Side-chain edits in a minibinder for a bacterial EIIA protein

The target is the bacterial ascorbate-specific PTS system EIIA component.

Target sequence: MSRKLNFLENLIENDSILLQQEASNWQEAIKLSTNLLEKAKIINQNYYLNILESTAKYGPYYVIIDGFAMPHASGTSDSVFGNGFSLVTLKNPVVFENNVKVSVLVCVAAIDGETHTKIAIPQLVAIFESPENIAKITSFQTKEQVIDFISKIDYTKYL

Starting minibinder, 86 residues: HNYDLFEAVALLLYYFFQAEDKGDEEAQEKVNEMVSIIVDLVKKYKLKLAKAQARLFAGVIKNDENLLPEVREALKKVVEEYKREQ

Computed backbone of the complex, before any changes:
Amino acid sequence: MSRKLNFLENLIENDSILLQQEASNWQEAIKLSTNLLEKAKIINQNYYLNILESTAKYGPYYVIIDGFAMPHASGTSDSVFGNGFSLVTLKNPVVFENNVKVSVLVCVAAIDGETHTKIAIPQLVAIFESPENIAKITSFQTKEQVIDFISKIDYTKYL
Amino acid sequence: HNYDLFEAVALLLYYFFQAEDKGDEEAQEKVNEMVSIIVDLVKKYKLKLAKAQARLFAGVIKNDENLLPEVREALKKVVEEYKREQ
């Protein structure tokens, strides 16, 4: 039985919410987000390395709005084994090489382009297109606060 | 499909990555399409860009050698307008 990837259900299933973390730089912040998916066995360590390699080539393209990053790389059978998200918030923002501060990271892994573009991205858009949502999520101290807040957002509206 | 700016930017990012890393011609066509959509949205609705978005667009202009010339020029104007308004 196949179930459509759901942002909040996936975070809960993978235990991939990690709040108010410290990171000394953007590489550590990304690693926090990928470690959660590695622990859930959705990706391996090469996914993290691929994100770093792409950042070196093209800059931090996954930073698309102030305060928020969505780290990801091209998924392959060698690095991505399932679909999933992690959510990390930082106690103190880190500055990426485009001189943008980030406090919320959502690492995205998808086994194919259809899942990424038609299922994963539309859910993230619905939640994180709002600067107010980014600020609220940044502020929460407990996983229960985050879950309750996001559960009240109609984030499947673009599917 | 009725895109908002954030969605269009997120899709541009994904397709740019596929086009640049894998040489995917279909992805490059999507990049040109998404840039055109973004330019149209910004002009039609007089949207204000986030700093991150302006920098992403500048990066696409710099790194994607396969942008159609008129698409590249239109995106350059969007970035130039952002800089003047700061």
């Amino acid at each position: 039985m196949s179930r459509k990837l759901n942002f909040l259900e996936n975070l809960i299933e993978n235990d991939s919410i990690l709040l108010q973390q410290e990171a000394s730089n953007w590489q550590e912040a990304i690693k926090l987000s990928t470690n959660l998916l590695e622990k859930a066995k959705i990706i391996n360590q090469n996914y993290y390395l691929n994100i770093l390699e792409s950042t070196a080539k093209y800059g931090p393209y996954y930073v698309i709005i102030d305060g928020f990053a969505m780290p990801h790389a091209s998924g392959t059978s060698d690095s991505v084994f399932g679909n999933g998200f992690s959510l990390v918030t930082l106690k103190n923002p880190v500055v990426f090489e485009n001189n943008v501060k980030v406090s919320v990271l959502v690492c995205v892994a998808a086994i194919d382009g259809e899942t990424h573009t038609k299922i994963a991205i539309p859910q993230l858009v619905a939640i994180f297109e709002s600067p107010e949502n980014i600020a609220k999520i940044t502020s929460f101290q407990t996983k229960e606060q985050v879950i309750d807040f996001i559960s009240k957002i109609d984030y499947t509206k673009y599917l | 499909h009725n895109y908002d700016l954030f969605e269009a930017v997120a899709l541009l990012l994904y397709y740019f990555f596929q086009a640049e890393d894998k040489g995917d011609e279909e992805a490059q066509e999507k990049v040109n399409e998404m840039v055109s959509i973004i330019v149209d949205l910004v002009k039609k609705y007089k949207l204000k860009l986030a700093k991150a978005q302006a920098r992403l667009f500048a990066g696409v202009i710099k790194n994607d050698e396969n942008l159609l010339p008129e698409v590249r020029e239109a995106l350059k104007k969007v970035v130039e307008e952002y800089k003047r308004e700061q």

Every structure and effect described here comes from a computed prediction of the interface, not from measurement.

Step 1 applies p.Ala52Met + p.Leu56Val to the starting binder, and the pair scores far below it. The start remains the template, the best design so far on which each new edit is made. In the binder's third helix, Ala52 nestles against target Val63, Ile64, Ile65 and Val100, while Leu56 only grazes target Tyr61 and Ile64. The variant cannot be placed reliably on the target. Methionine may be too large for alanine's niche, though this step cannot separate the two edits.

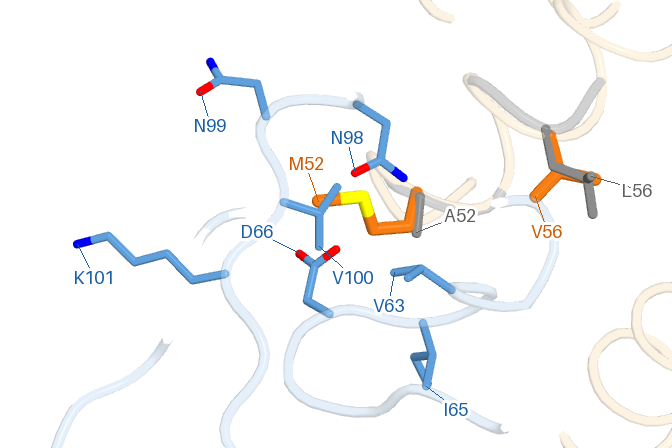
The p.Ala52Met + p.Leu56Val variant laid onto the template's pose near target Val63, Ile65, Asp66 and Val100, with old side chains gray, new ones orange and target residues blue. Throughout, dashed lines are the polar contacts of just the one model drawn; the text counts only contacts that most of the models share.

Step 2, p.Gly59Tyr, ranks about level with the template and is not kept. The glycine, also in the third helix, has no lasting contact with the target. Tyrosine reaches across to lie against target Tyr58 and hydrogen bond to the backbone of Lys57 and Tyr58. Extra contacts alone evidently do not guarantee a higher rank.

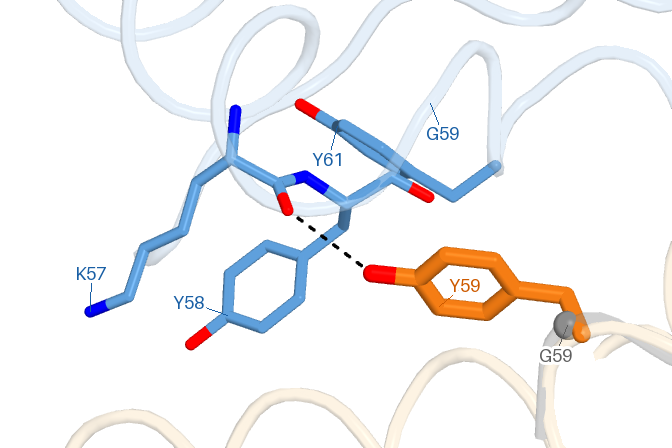
The p.Gly59Tyr edit beside target Lys57, Tyr58 and Tyr61.

Step 3, p.Ala10Arg, is computed to be strongly unfavorable. Ala10 sits in the binder's first helix with its methyl group against target Ile121, and with arginine there the prediction finds no dependable arrangement of the complex. A long, charged side chain probably fits poorly on this nonpolar surface, where it would have to shed water with little in return.

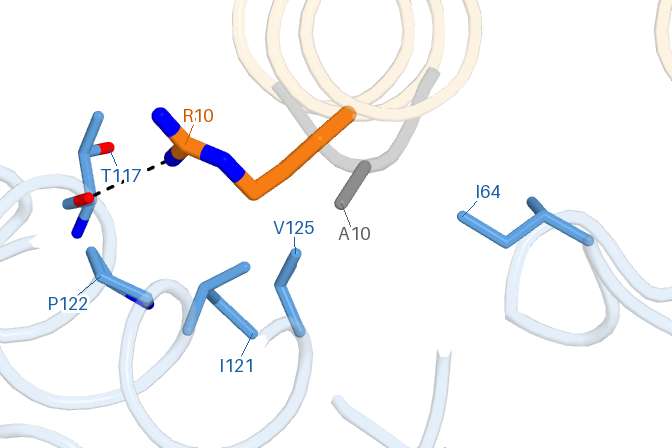
The p.Ala10Arg edit with target Ile64, Thr117, Ile121 and Val125.

Step 4, p.Ala52Glu, comes out behind in the prediction. Glutamate still touches target Ile64 and Val100, but loses alanine's contacts with Val63 and Ile65 and its backbone hydrogen bond to Asp66. It also brings a negative charge close to that aspartate, and binder Phe6 loses touch with target Phe128. Both added bulk and charge repulsion are plausible causes, and the template keeps its alanine.

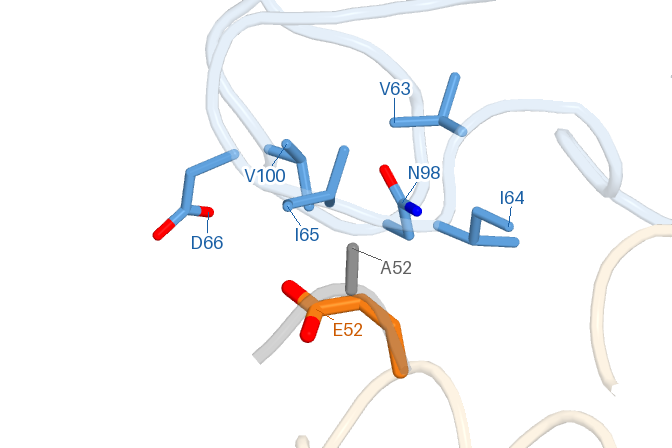
The p.Ala52Glu edit among target Ile64, Ile65, Asp66 and Val100.

Step 5, p.Phe17Thr, ranks higher and becomes the new template. In the first helix, the phenylalanine leans on target Tyr58, whereas threonine rests against target Tyr61. Binder Asp21, already hydrogen bonded to Tyr58, now packs against it as well. Removing the large ring may let this part of the helix settle more comfortably beside the two tyrosines.

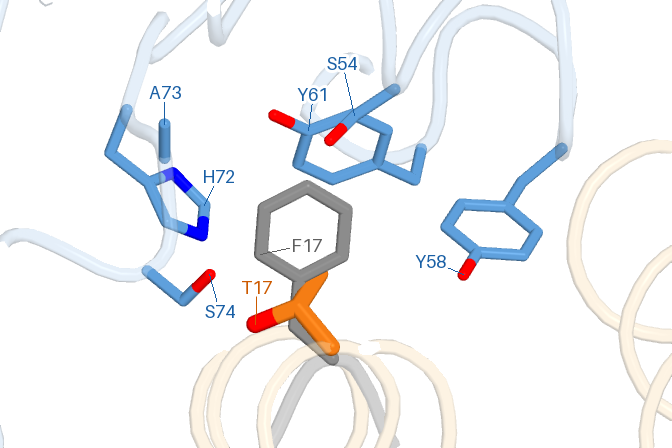
The p.Phe17Thr edit near target Tyr58, Tyr61, His72 and Ser74.

Step 6, p.Glu20Met, scores above the template and is carried forward alongside Thr17. Both the old and new side chains reach from the first helix to target Tyr58. Methionine's flexible, uncharged, sulfur-containing chain is often a good partner for an aromatic ring, which may explain its advantage over glutamate. The gain comes even though binder Gln53 loses a hydrogen bond to the backbone of target Ile64.

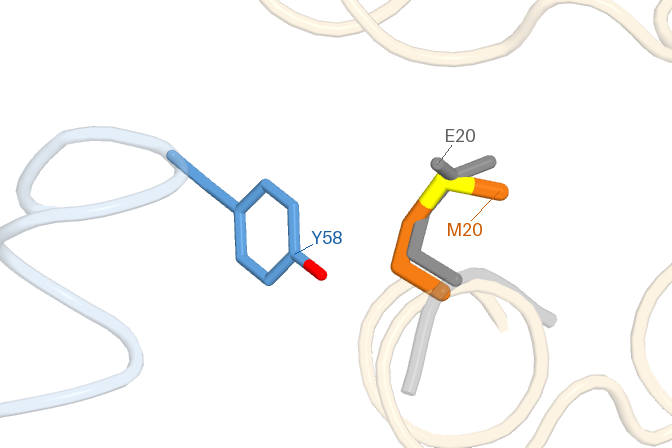
The p.Glu20Met edit next to target Tyr58.

Step 7, p.His1Ser, ranks lower and is set aside. Neither residue at the binder's amino terminus makes a persistent contact with the target. Elsewhere, binder Gln53 regains its hydrogen bond to the backbone of target Ile64. The contacts do not explain this drop.

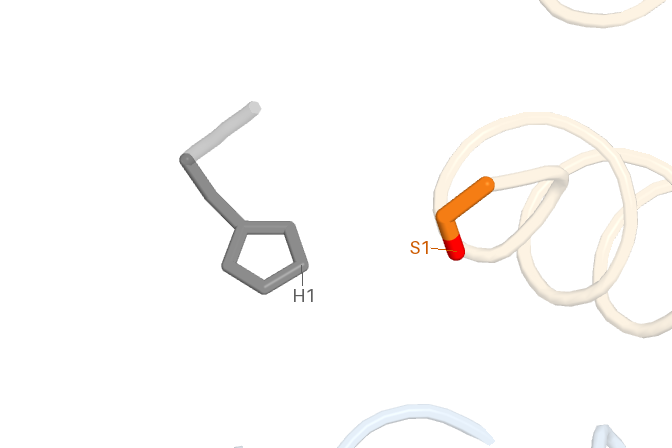
The p.His1Ser edit, with the old binder laid onto the new pose and no target residue near enough to draw.

Step 8, p.Ala10Phe, is computed to be unfavorable. In the current template, Ala10 only brushes target Ile64, Met70 and Ile121. Phenylalanine presses against all of them and also reaches Phe68, Leu124 and Val125, while binder Phe6 loses its contact with target Phe68. The ring suits the greasy surroundings chemically, but may crowd its neighbor. Together with the arginine result, this suggests that position 10 is best left small.

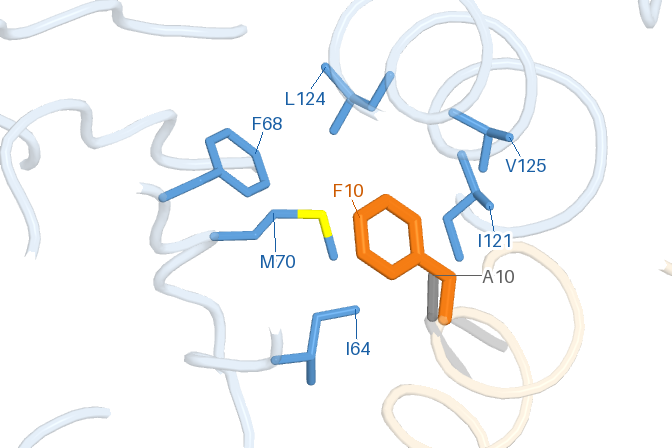
The p.Ala10Phe edit among target Ile64, Phe68, Met70 and Ile121.

With p.Phe16Thr, step 9 scores below the template. Phe16, in the first helix, lies against target Tyr58, and the shorter threonine finds no stable partner. Binder Asp21 also loses its hydrogen bond to Tyr58, although Thr17 picks up target Ala73. The same substitution that helps at position 17 thus hurts next door, probably because this ring supports the contacts around the target tyrosine.

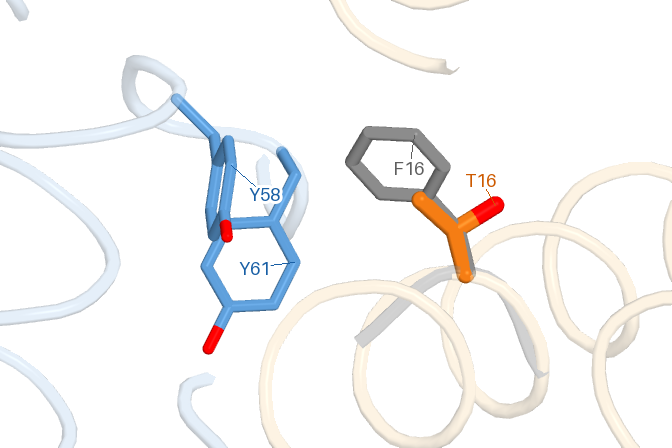
The p.Phe16Thr edit beside target Tyr58 and Tyr61.

Step 10, p.Asp21Tyr, comes out behind the template. From the far end of the first helix, Asp21 hydrogen bonds to target Ser54, Tyr58 and Ser74, while tyrosine merely rests against Ser74. New contacts from binder Tyr3 to target Glu129 and binder Lys51 to target Val100 do not make up the difference. A compact carboxylate seems well matched to this cluster of hydroxyl groups, and Asp21 stays.

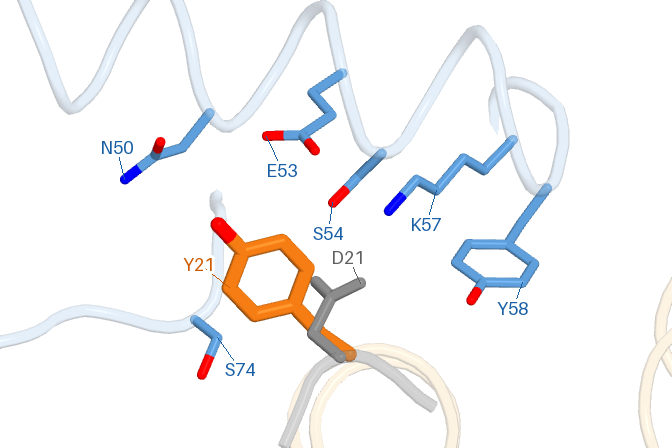
The p.Asp21Tyr edit with target Ser54, Lys57, Tyr58 and Ser74.

Step 11, p.Met20Leu, ranks far lower, so methionine is retained. Both residues touch target Tyr58, and the contacts do not account for so large a gap. Branched leucine may be less able to follow the ring's surface than methionine. Being hydrophobic is apparently not enough here.

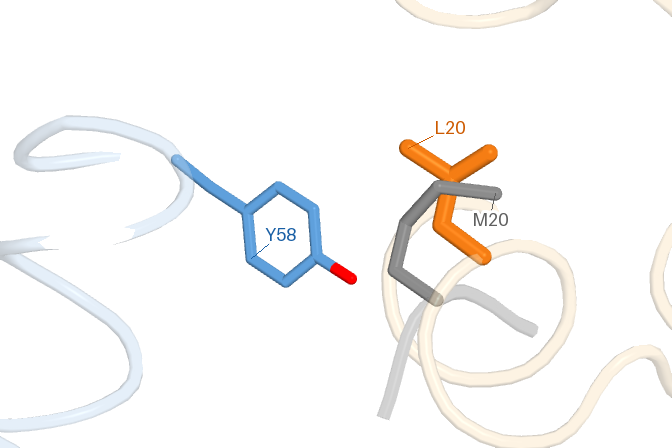
The p.Met20Leu edit next to target Tyr58.

Step 12 combines p.Leu11Ser + p.Ala52Leu and falls far behind in the prediction. In the template, first-helix Leu11 covers target Thr117 and Ile121, and Ala52 tucks against target Val63, Ile64, Ile65 and Val100. The variant has no trustworthy placement from which to read new contacts. Either edit could be responsible, though the result fits the earlier setbacks with larger residues at position 52.

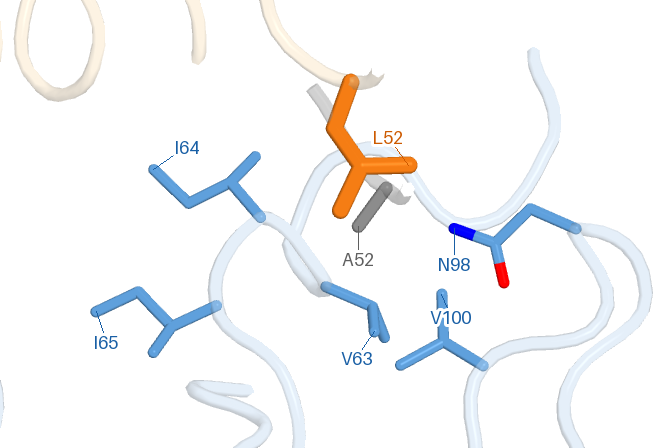
The p.Ala52Leu edit near target Val63, Ile64, Ile65 and Val100.

Step 13, p.Gln18Glu, is computed to be roughly neutral, leaving the template unchanged. Gln18 in the first helix just skims target Ser74. Glutamate forms a hydrogen bond to that serine, but binder Asp21 loses its own, so the edit seems to trade one partner for another. Binder Gln53 also bonds to the backbone of target Ile64 again, without evident benefit.

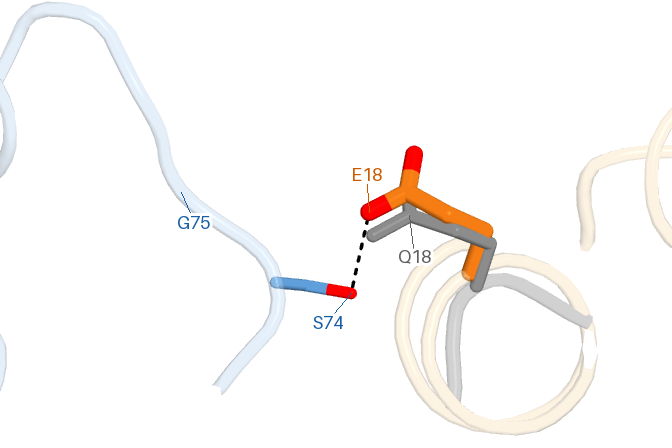
The p.Gln18Glu edit beside target Ser74 and Gly75.

Step 14 combines p.Leu13Ser + p.Arg55Val and scores far above the template, so both edits are carried forward. In the first helix, Leu13 lies against target Tyr61, Tyr62, Ile64 and His72; serine instead hydrogen bonds to His72 and the backbone of Tyr61. In the third helix, Arg55 touches target Asn98, and valine extends that contact to Pro60 and Val100.

Nearby, binder Ala10 settles onto target Ile64 and Met70, while Ala52 lets go of Ile64. Binder Lys51 exchanges a hydrogen bond to the backbone of target Asn99 for a backbone bond to Asp66. The smaller side chains may allow a closer fit to the target's loops, but neither edit is tested alone, so the credit belongs to the pair.

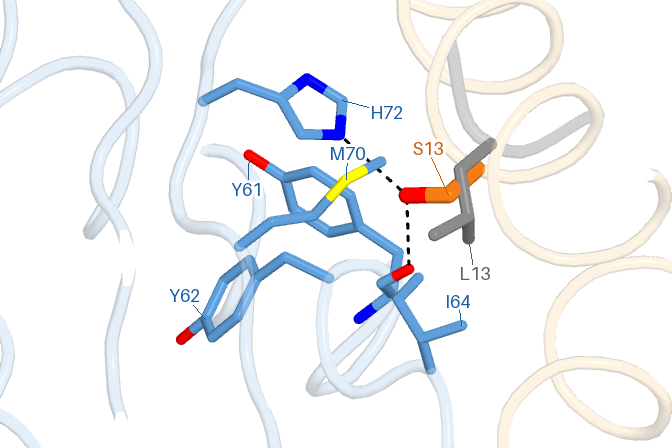
The p.Leu13Ser edit among target Tyr61, Tyr62, Ile64 and His72.

Step 15, p.Thr17Pro + p.Lys22Gly, comes out about even and is not adopted. Thr17 now touches target Tyr61, Ala73 and Ser74, of which proline keeps only Tyr61, and glycine gives up Lys22's contact with Ser74. Binder Gln18 moves against Ser74, Ser13 switches to a backbone hydrogen bond with target His72, and Ala10 slips off target Ile64 and Met70. Proline and glycine usually destabilize helices, yet no net cost shows in this prediction.

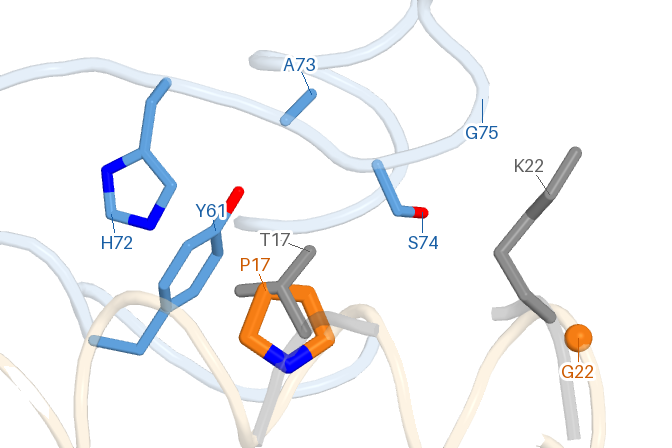
The p.Thr17Pro + p.Lys22Gly edits near target Tyr61, His72, Ala73 and Ser74.

Step 16, p.Ala52Ser, scores on a par with the template, which keeps alanine. Serine preserves the contacts with target Val63 and Ile65 and the backbone bond to Asp66, and adds further hydrogen bonds to that aspartate. Among other shifts, binder Ala50 moves from target Ile65 to Asp66, and Lys51 loses target Val100. Tolerance of serine supports the idea that small size matters most here.

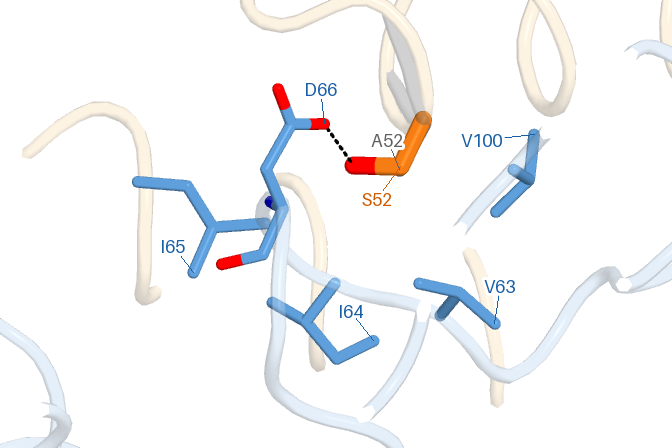
The p.Ala52Ser edit with target Val63, Ile65 and Asp66.

Step 17, p.Asp4Tyr + p.Gln18Ser, leaves the ranking essentially unchanged and is not kept. Asp4, in the binder's opening loop, sits near the similarly charged target Glu129; tyrosine removes that pairing but makes no firm contact itself. Ser18, like glutamine, only grazes target Ser74. Binder Tyr3 gains target Val125, Glu129 and Tyr158, while Ser13 loses its bond to target His72 and Asp21 its packing against Ser74. These gains and losses may cancel.

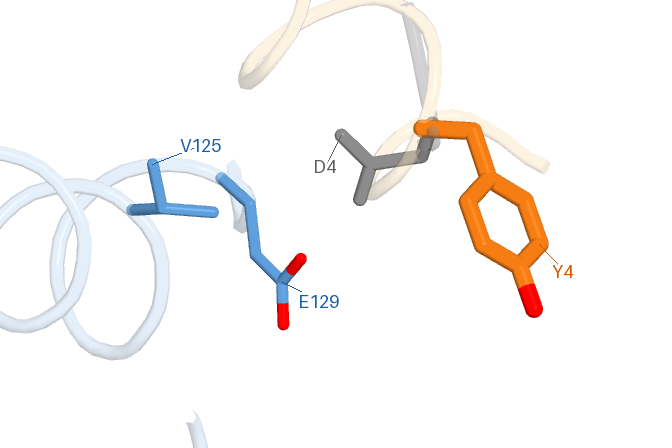
The p.Asp4Tyr edit beside target Val125 and Glu129.

Step 18, p.Leu11Ala, ranks about the same as the template, so leucine stays. Leu11 covers target Thr117 and Ile121, whereas alanine scarcely reaches Ile121. Binder Ala10 shifts from target Met70 to Ile121, perhaps compensating. A large side chain seems dispensable here, which points toward Leu52 as the trouble in step 12, although serine at position 11 is never tested alone.

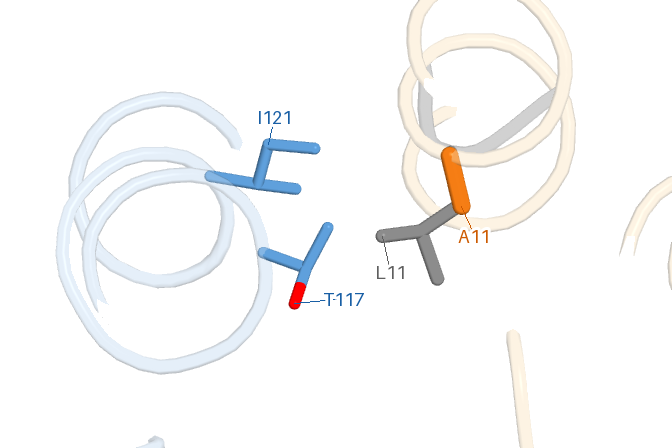
The p.Leu11Ala edit next to target Thr117 and Ile121.

The best design overall is the template from step 14, carrying p.Leu13Ser + p.Phe17Thr + p.Glu20Met + p.Arg55Val. It ranks far higher than the start, and its interface is predicted with confidence.

Final sequence: HNYDLFEAVALLSYYFTQAMDKGDEEAQEKVNEMVSIIVDLVKKYKLKLAKAQAVLFAGVIKNDENLLPEVREALKKVVEEYKREQ

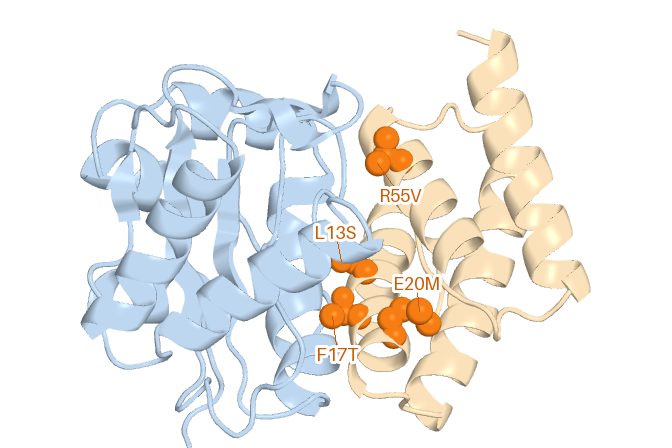
The whole final complex, with the target pale blue, the binder pale orange and the side chains that differ from the start as orange spheres.

The predictions favor a binder whose first helix covers the target's nonpolar patch around Ile64, Phe68, Ile121 and Val125. Binder Phe6, Val9 and Ala10 do much of this, with Tyr14 against target His116 and Thr117, though of these only position 10 is varied. Around target Tyr58, the preferred binder residues are an aromatic Phe16, a flexible Met20 and a hydrogen-bonding Asp21, with threonine ahead of phenylalanine at position 17. Along the target loop from Pro60 to Asp66, compact side chains fare best: alanine or serine at binder position 52, and polar Ser13 together with nonpolar Val55.

The predictions disfavor bulk or charge at binder positions 10 and 52, threonine at 16, leucine at 20 and tyrosine at 21. Positions 11, 18 and 59 each tolerate a substitution without gaining from it. Across the series, a close fit with suitable chemistry appears to matter more than adding contacts.